Mutating a nanobody against a phage tail assembly chaperone

The target is a tail assembly chaperone from Caudoviricetes.

Target sequence: MERKTTITIGDTEYEAQLARVKETHLGYEDHGIFSLNIAFEGVHGSWGQGTGHRIIESPEAMFHWVKLLVSFFGSYAKWEDIAGKECFVLREGFSGPIVGLVSKVKDEALLFSEISAQIVAAEEAKS

Starting nanobody sequence: QVQLVESGGGLVQPGGSLRLSCAASGFTYLRALISYMGWFRQAPGQGLEAVAAISADGSTTYYADSVKGRFTISRDNSKNTLYLQMNSLRAEDTAVYYCAASFSDGILNPDEYDYWGQGTLVTVSS

Predicted starting complex, target first:
Amino acid sequence: MERKTTITIGDTEYEAQLARVKETHLGYEDHGIFSLNIAFEGVHGSWGQGTGHRIIESPEAMFHWVKLLVSFFGSYAKWEDIAGKECFVLREGFSGPIVGLVSKVKDEALLFSEISAQIVAAEEAKS
Amino acid sequence: QVQLVESGGGLVQPGGSLRLSCAASGFTYLRALISYMGWFRQAPGQGLEAVAAISADGSTTYYADSVKGRFTISRDNSKNTLYLQMNSLRAEDTAVYYCAASFSDGILNPDEYDYWGQGTLVTVSS
């Protein structure tokens, strides 16, 4: 019987998989777009998957994406300290995109939809 | 906060029995993600030695040769507790016993274990 590695957060079940940060990008990509990406690999090297480039050209997107990701991986960490760190990546379904992370050090979850919701709320409060 | 706490250690005569328990607490997300739990021991002046390991679903167990047939690892997932039944104890079993949890297939390799208890002392002496 295949071992299941799932967790439930709120009412949603996620596939969780142990991963390592292979590399990160924070800055200008080709064509001048300011973006963020984290590329993960399996801890045994059998797969790789990135978070996708997140456009962070607004103050709220920059603040929330960068600060929450750095804080997830450690206290007083720098962006550059993220590479090589291990965590669980979360997917909604076994072939889907990475939608969140679970820290194996802090026992904390970070859902990307929560980051997006904080950005929207902060932008609406300014308008 | 993740915490593993061992209990059940003590003084016992050769040939006797003890049952160690390891209570796991403070897991919010990580409990469902543990792959293996294990028992390790360290005698005075010695390195860490693997004793036994069990998969998270309880389907697979591993034992060090020195304890096969005498020790039984088990777990109760409803209580989130790991056990080590130790029978036919010998003076050579005297050690501090540690409970550990691994998010990978650590089995009997202590370097693959991510969380450790503080240990419980077992002394086998007449």

Every structure here, and every gain, loss or tie, is a computational estimate rather than a measurement.

The first candidate changes Y to L at position 29 and L to W at position 30, both in the nanobody's CDR1 loop (numbering is sequential along each chain). Y29 rests against target I7, I9, E108 and A109, and L30 against target F88, K104 and D107. The candidate outperforms the starting design in silico and becomes the parent, the design on which further mutations are made.

L29 exchanges target I7 for V102. W30 lies along target K104 through D107 and hydrogen bonds to the backbone of target S103. Both positions keep their backbone hydrogen bonds to target D107. Elsewhere, nanobody T28 gains a hydrogen bond to that aspartate, while Y115 loses one to the backbone of target K104. This comparison alone cannot divide the credit between the mutations.

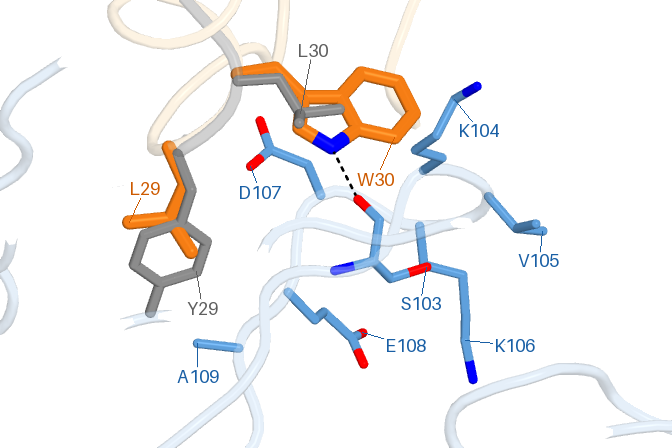
Y to L at position 29 and L to W at position 30, with old side chains gray, new ones orange and target S103 through A109 blue. The close-ups each come from a single predicted structure, whose polar contacts are dashed; some don't hold up in repeat predictions, and the text doesn't count them.

The next candidate returns W to L at position 30, removing the ring that lies along target K104 through D107. Predicted binding is weaker, so the parent keeps W30. Leucine still reaches target K104 and D107 but loses V105, K106 and the bond to S103, although nanobody Y115 recovers its lost bond. Tryptophan probably suits this loop because it combines a broad surface with a hydrogen bond donor.

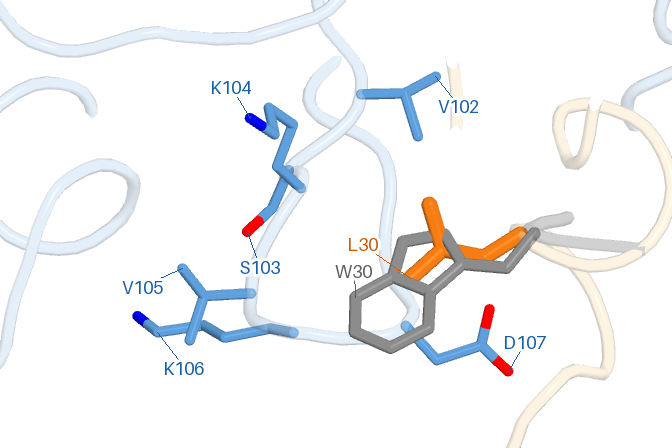
W to L at position 30, beside target V102 through D107.

Another candidate pairs F to H at position 27 in CDR1 with F to V at position 103 in CDR3. F27 only grazes target D107, whereas F103 sits against target F88 and K104. By the model, this candidate is far less likely to bind. It cannot be placed reliably on the target, so there are no new contacts to interpret.

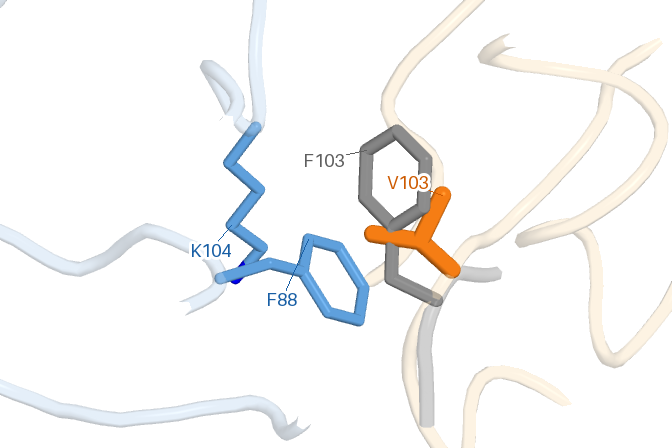
F to V at position 103, beside target F88 and K104.

T to K at position 28 comes next, together with F to D at position 103. T28 hydrogen bonds to target D107, and F103 contacts target F88 and K104. The pair underperforms the parent by a wide margin in silico and yields no dependable structure of the complex. Losing the threonine hydroxyl or placing a charge against an aromatic ring could each be costly.

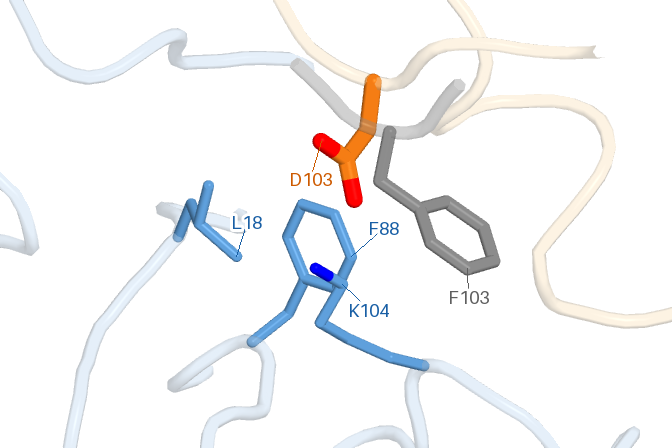
F to D at position 103, near target L18, F88 and K104.

The following candidate changes M to K at position 37 in CDR1 and I to L at position 107 in CDR3. Neither original residue touches the target consistently. Predicted binding is stronger, and both mutations pass into the parent. K37 and L107 make no lasting contact with the target either, so the contacts do not explain the gain.

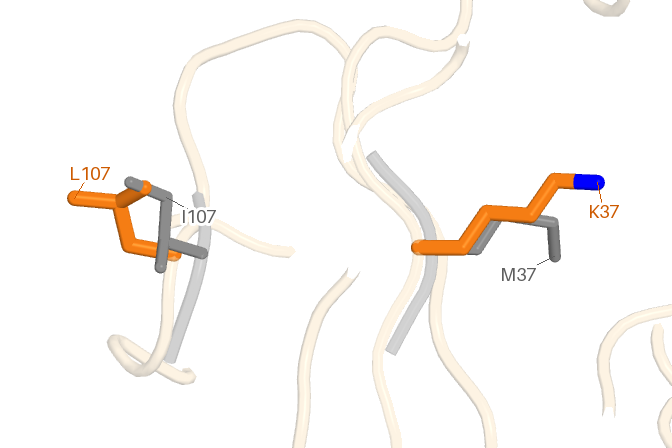
M to K at position 37 and I to L at position 107, with no target residue close enough to draw.

On this parent, W to L at position 30 is tried again, with the tryptophan still spanning target S103 through D107. The candidate is much less likely to bind, by the model. As before, L30 holds only target K104 and D107. Nanobody L29 picks up target I7 and D107, while nanobody D114 comes near the similarly charged target E86. The repeated loss suggests that leucine covers too little of the loop.

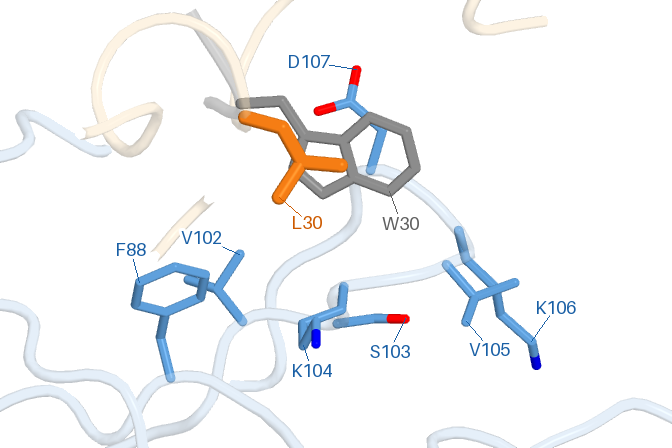
W to L at position 30, with target F88 and V102 through D107.

W to Q at position 30 replaces the same ring, and its contacts with target S103 through D107, with a flexible amide. Predicted binding is far weaker, and W30 stays. Q30 hydrogen bonds to the backbone of target S103 and K106, but loses the ring's packing and the backbone bond to D107. Nanobody F27 now leans on target V105 through D107. Hydrogen bonding alone apparently cannot replace the large flat surface.

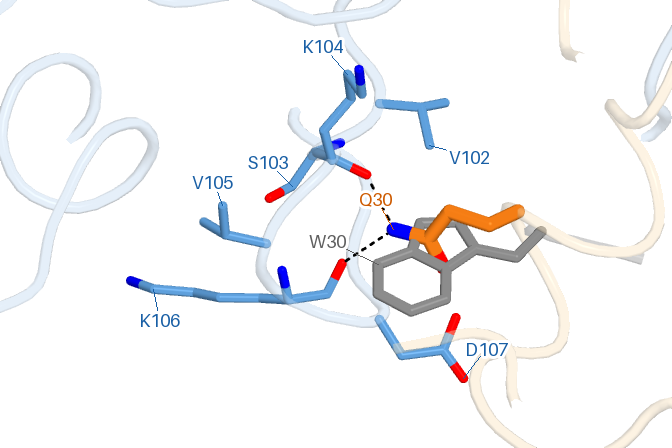
W to Q at position 30, beside target V102 through D107.

The next candidate combines L to T at position 29 with S to Y at position 35, both in CDR1. L29 nestles among target I9, V102, E108 and A109, while S35 just brushes target R3. In silico it underperforms heavily, with no trustworthy binding arrangement. Threonine may be too small and polar for this largely hydrophobic patch, or tyrosine too bulky for its position.

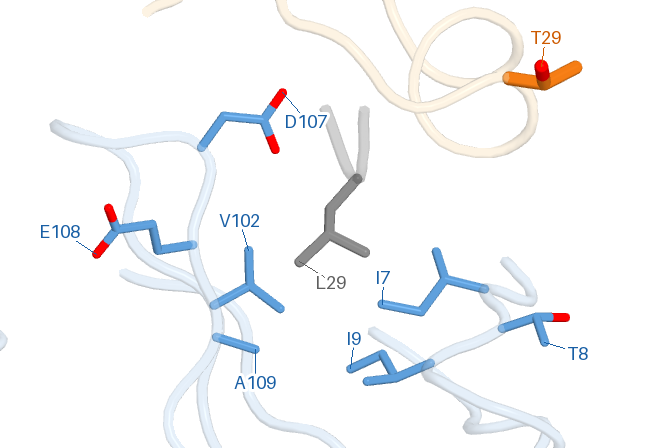
L to T at position 29, laid onto the parent's pose near target I7, I9, V102 and A109.

L to H at position 29 is then paired with L to V at position 33. L29 occupies the patch around target I9; L33, also in CDR1, contacts target I7, F88 and V102 and makes a backbone hydrogen bond to R3. The model rates binding far less likely and leaves the placement uncertain. Histidine adds polarity and valine shortens the reach, so either could disturb the hydrophobic contact.

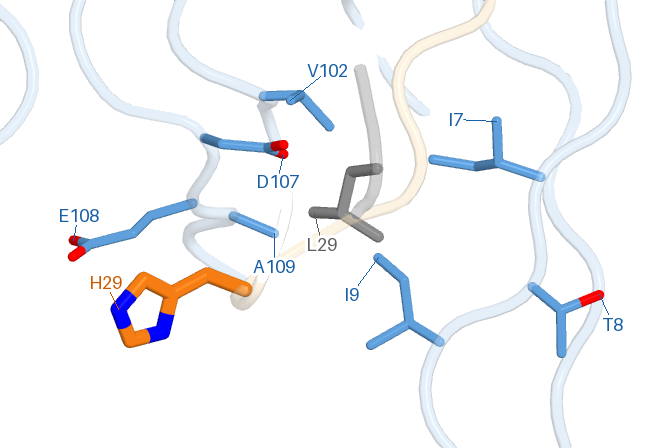
L to H at position 29, laid onto the parent's pose near target I7, I9, V102 and A109.

A single mutation follows, F to M at position 103, where the ring meets target F88 and K104. Predicted binding is much weaker, and no reliable complex emerges. Here the loss belongs to position 103 alone. Since methionine is also hydrophobic, the likely requirement is a flat, rigid ring to fit against the target's phenylalanine and lysine.

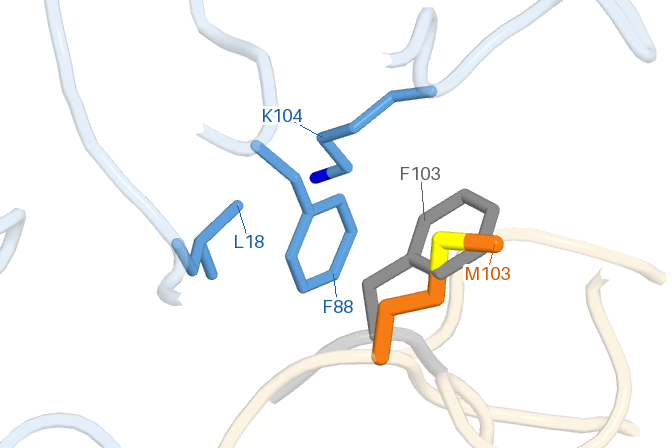
F to M at position 103, near target L18, F88 and K104.

One step along CDR3, a candidate changes S to D at position 104. The serine makes only glancing contact with target L18. This candidate outperforms the parent in silico, and the mutation is carried forward. Nanobody D104 settles against target L18 and H44 and hydrogen bonds to the histidine. The longer side chain, with a carboxylate that readily accepts hydrogen bonds, probably reaches a partner that serine cannot.

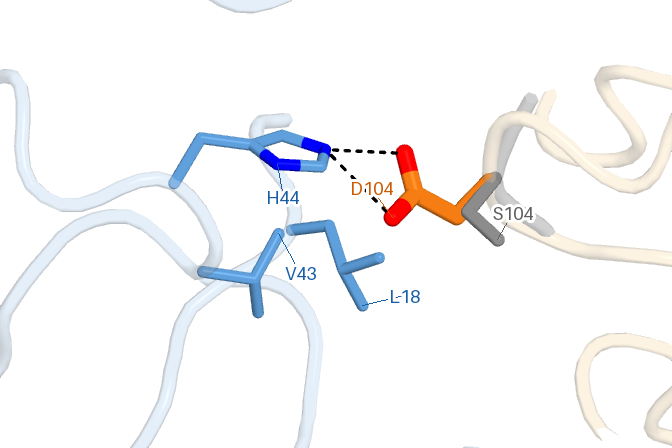
S to D at position 104, beside target L18, V43 and H44.

The next candidate changes L to F at position 33 and F to L at position 103. Both original residues touch target F88, with L33 also meeting I7 and V102, and F103 meeting K104. By the model, binding is much less likely, and the geometry of the complex is unresolved. Moving the ring preserves overall composition, which suggests that shape at one or both positions matters beyond total hydrophobicity.

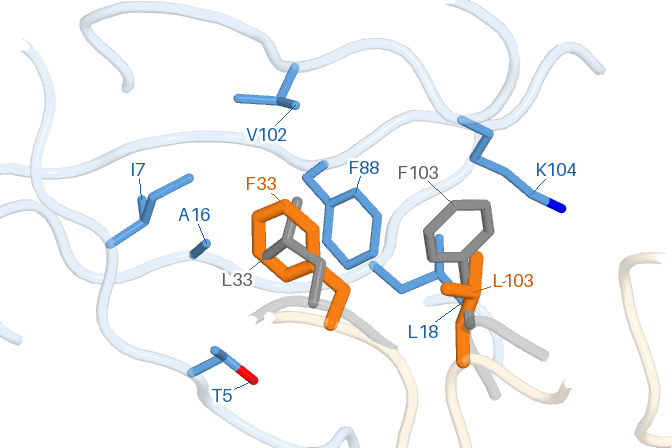
L to F at position 33 and F to L at position 103, near target I7, F88, V102 and K104.

F to M at position 27 alters a residue that only skims target D107. Predicted binding is essentially unchanged, and the parent keeps F27. M27 makes the same faint contact, while nanobody framework residue V2 comes to rest on that aspartate. Position 27 seems peripheral enough to accept another hydrophobic side chain.

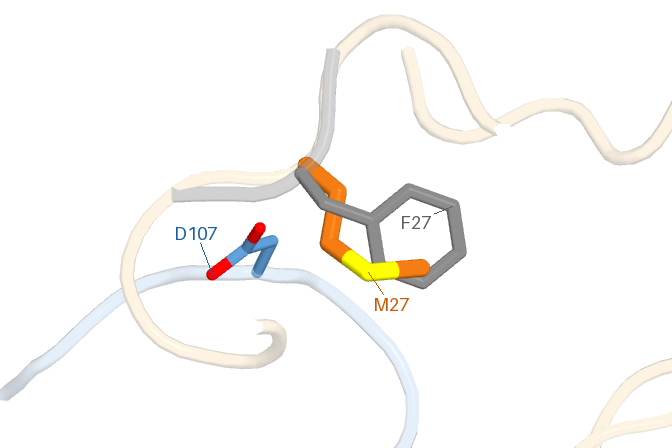
F to M at position 27, beside target D107.

Another candidate joins L to M at position 29 with W to N at position 30. Between them, the old residues cover target I9 and the stretch from V102 to A109. It greatly underperforms the parent in silico and has no credible placement. Losing the tryptophan is a plausible cause, given the single mutations there, but methionine's part is unknown.

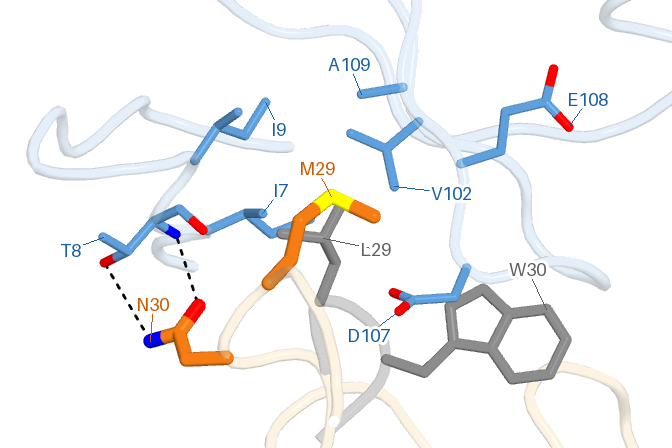
L to M at position 29 and W to N at position 30, near target I9, V102 and D107 through A109.

L to I at position 33 is tried with F to M at position 103. L33 lies against target I7, F88 and V102, and F103 against target F88 and K104. Predicted binding is far weaker. Both new residues keep the same partners, including the backbone bond from position 33 to target R3, so the contacts do not explain the drop. It does agree with the earlier result for methionine alone at position 103, leaving the effect of isoleucine open.

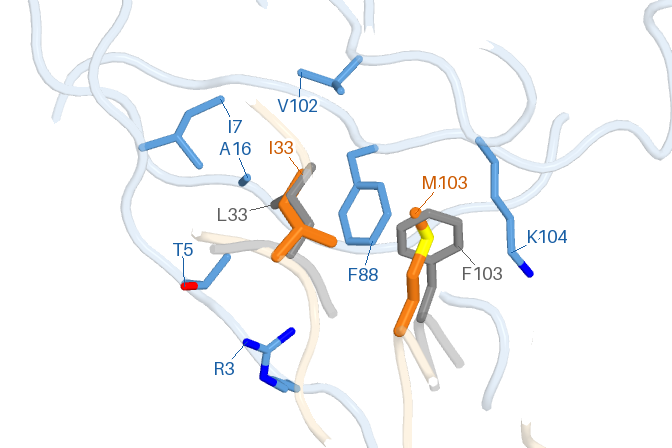
L to I at position 33 and F to M at position 103, near target R3, I7, F88, V102 and K104.

A further candidate changes L to R at position 29 and D to G at position 104. L29 sits among target I9, V102, E108 and A109, while D104 engages target L18 and H44. It is far less likely to bind, by the model, and no convincing complex forms. Arginine brings a long, charged side chain to a mostly nonpolar patch, and glycine removes the group that bonds to target H44; either might account for the loss.

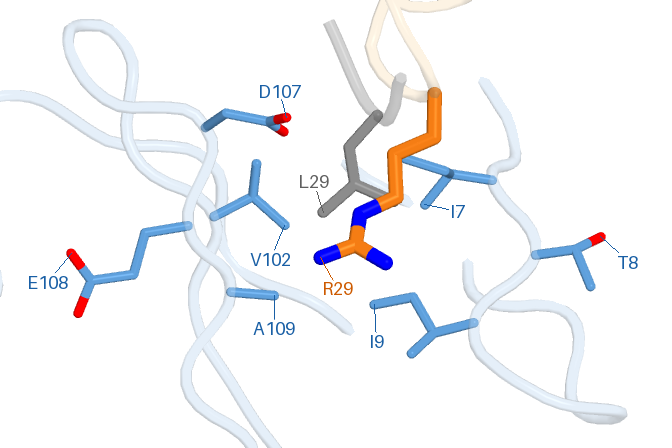
L to R at position 29, near target I7, I9, V102, E108 and A109.

The best design overall is the parent carrying Y to L at position 29, L to W at position 30, M to K at position 37, S to D at position 104 and I to L at position 107. Its predicted binding is far stronger than the starting nanobody's, and its interface is modelled with confidence.

Final nanobody sequence: QVQLVESGGGLVQPGGSLRLSCAASGFTLWRALISYKGWFRQAPGQGLEAVAAISADGSTTYYADSVKGRFTISRDNSKNTLYLQMNSLRAEDTAVYYCAASFDDGLLNPDEYDYWGQGTLVTVSS

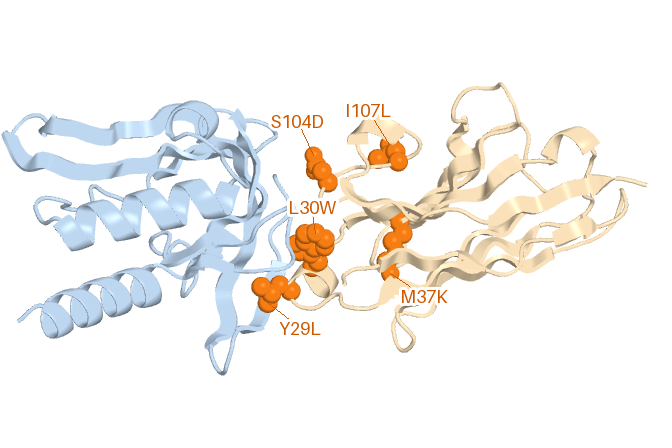
The whole final complex, with the target pale blue, the nanobody pale orange and side chains that differ from the start as orange spheres.

For this target, the predictions favor an interface carried by CDR1 and CDR3. In CDR1, they favor leucine at position 29 against target I9, V102 and A109, and tryptophan at position 30 to cover the K104 to D107 loop and bond to the S103 backbone. Leucine at position 33 covers target I7, F88 and V102, though positions 29 and 33 are only ever mutated alongside others. Hydrogen bonds anchor this segment, running from nanobody T28, L29 and W30 to target D107, from nanobody A32 to target R3 and T5, and from nanobody L33 to target R3.

In CDR3, the predictions favor phenylalanine at position 103 against target F88 and K104, and aspartate at position 104 to bond with target H44, while nanobody D114 keeps a salt bridge to target K104. Nanobody K37 and L107 are favored as a pair, for no evident reason. The changes to avoid, by the model, are above all replacing the aromatic rings at positions 30 and 103, even with hydrophobic chains, and, less certainly, putting polar or charged residues at position 29 or reshaping the leucine at position 33.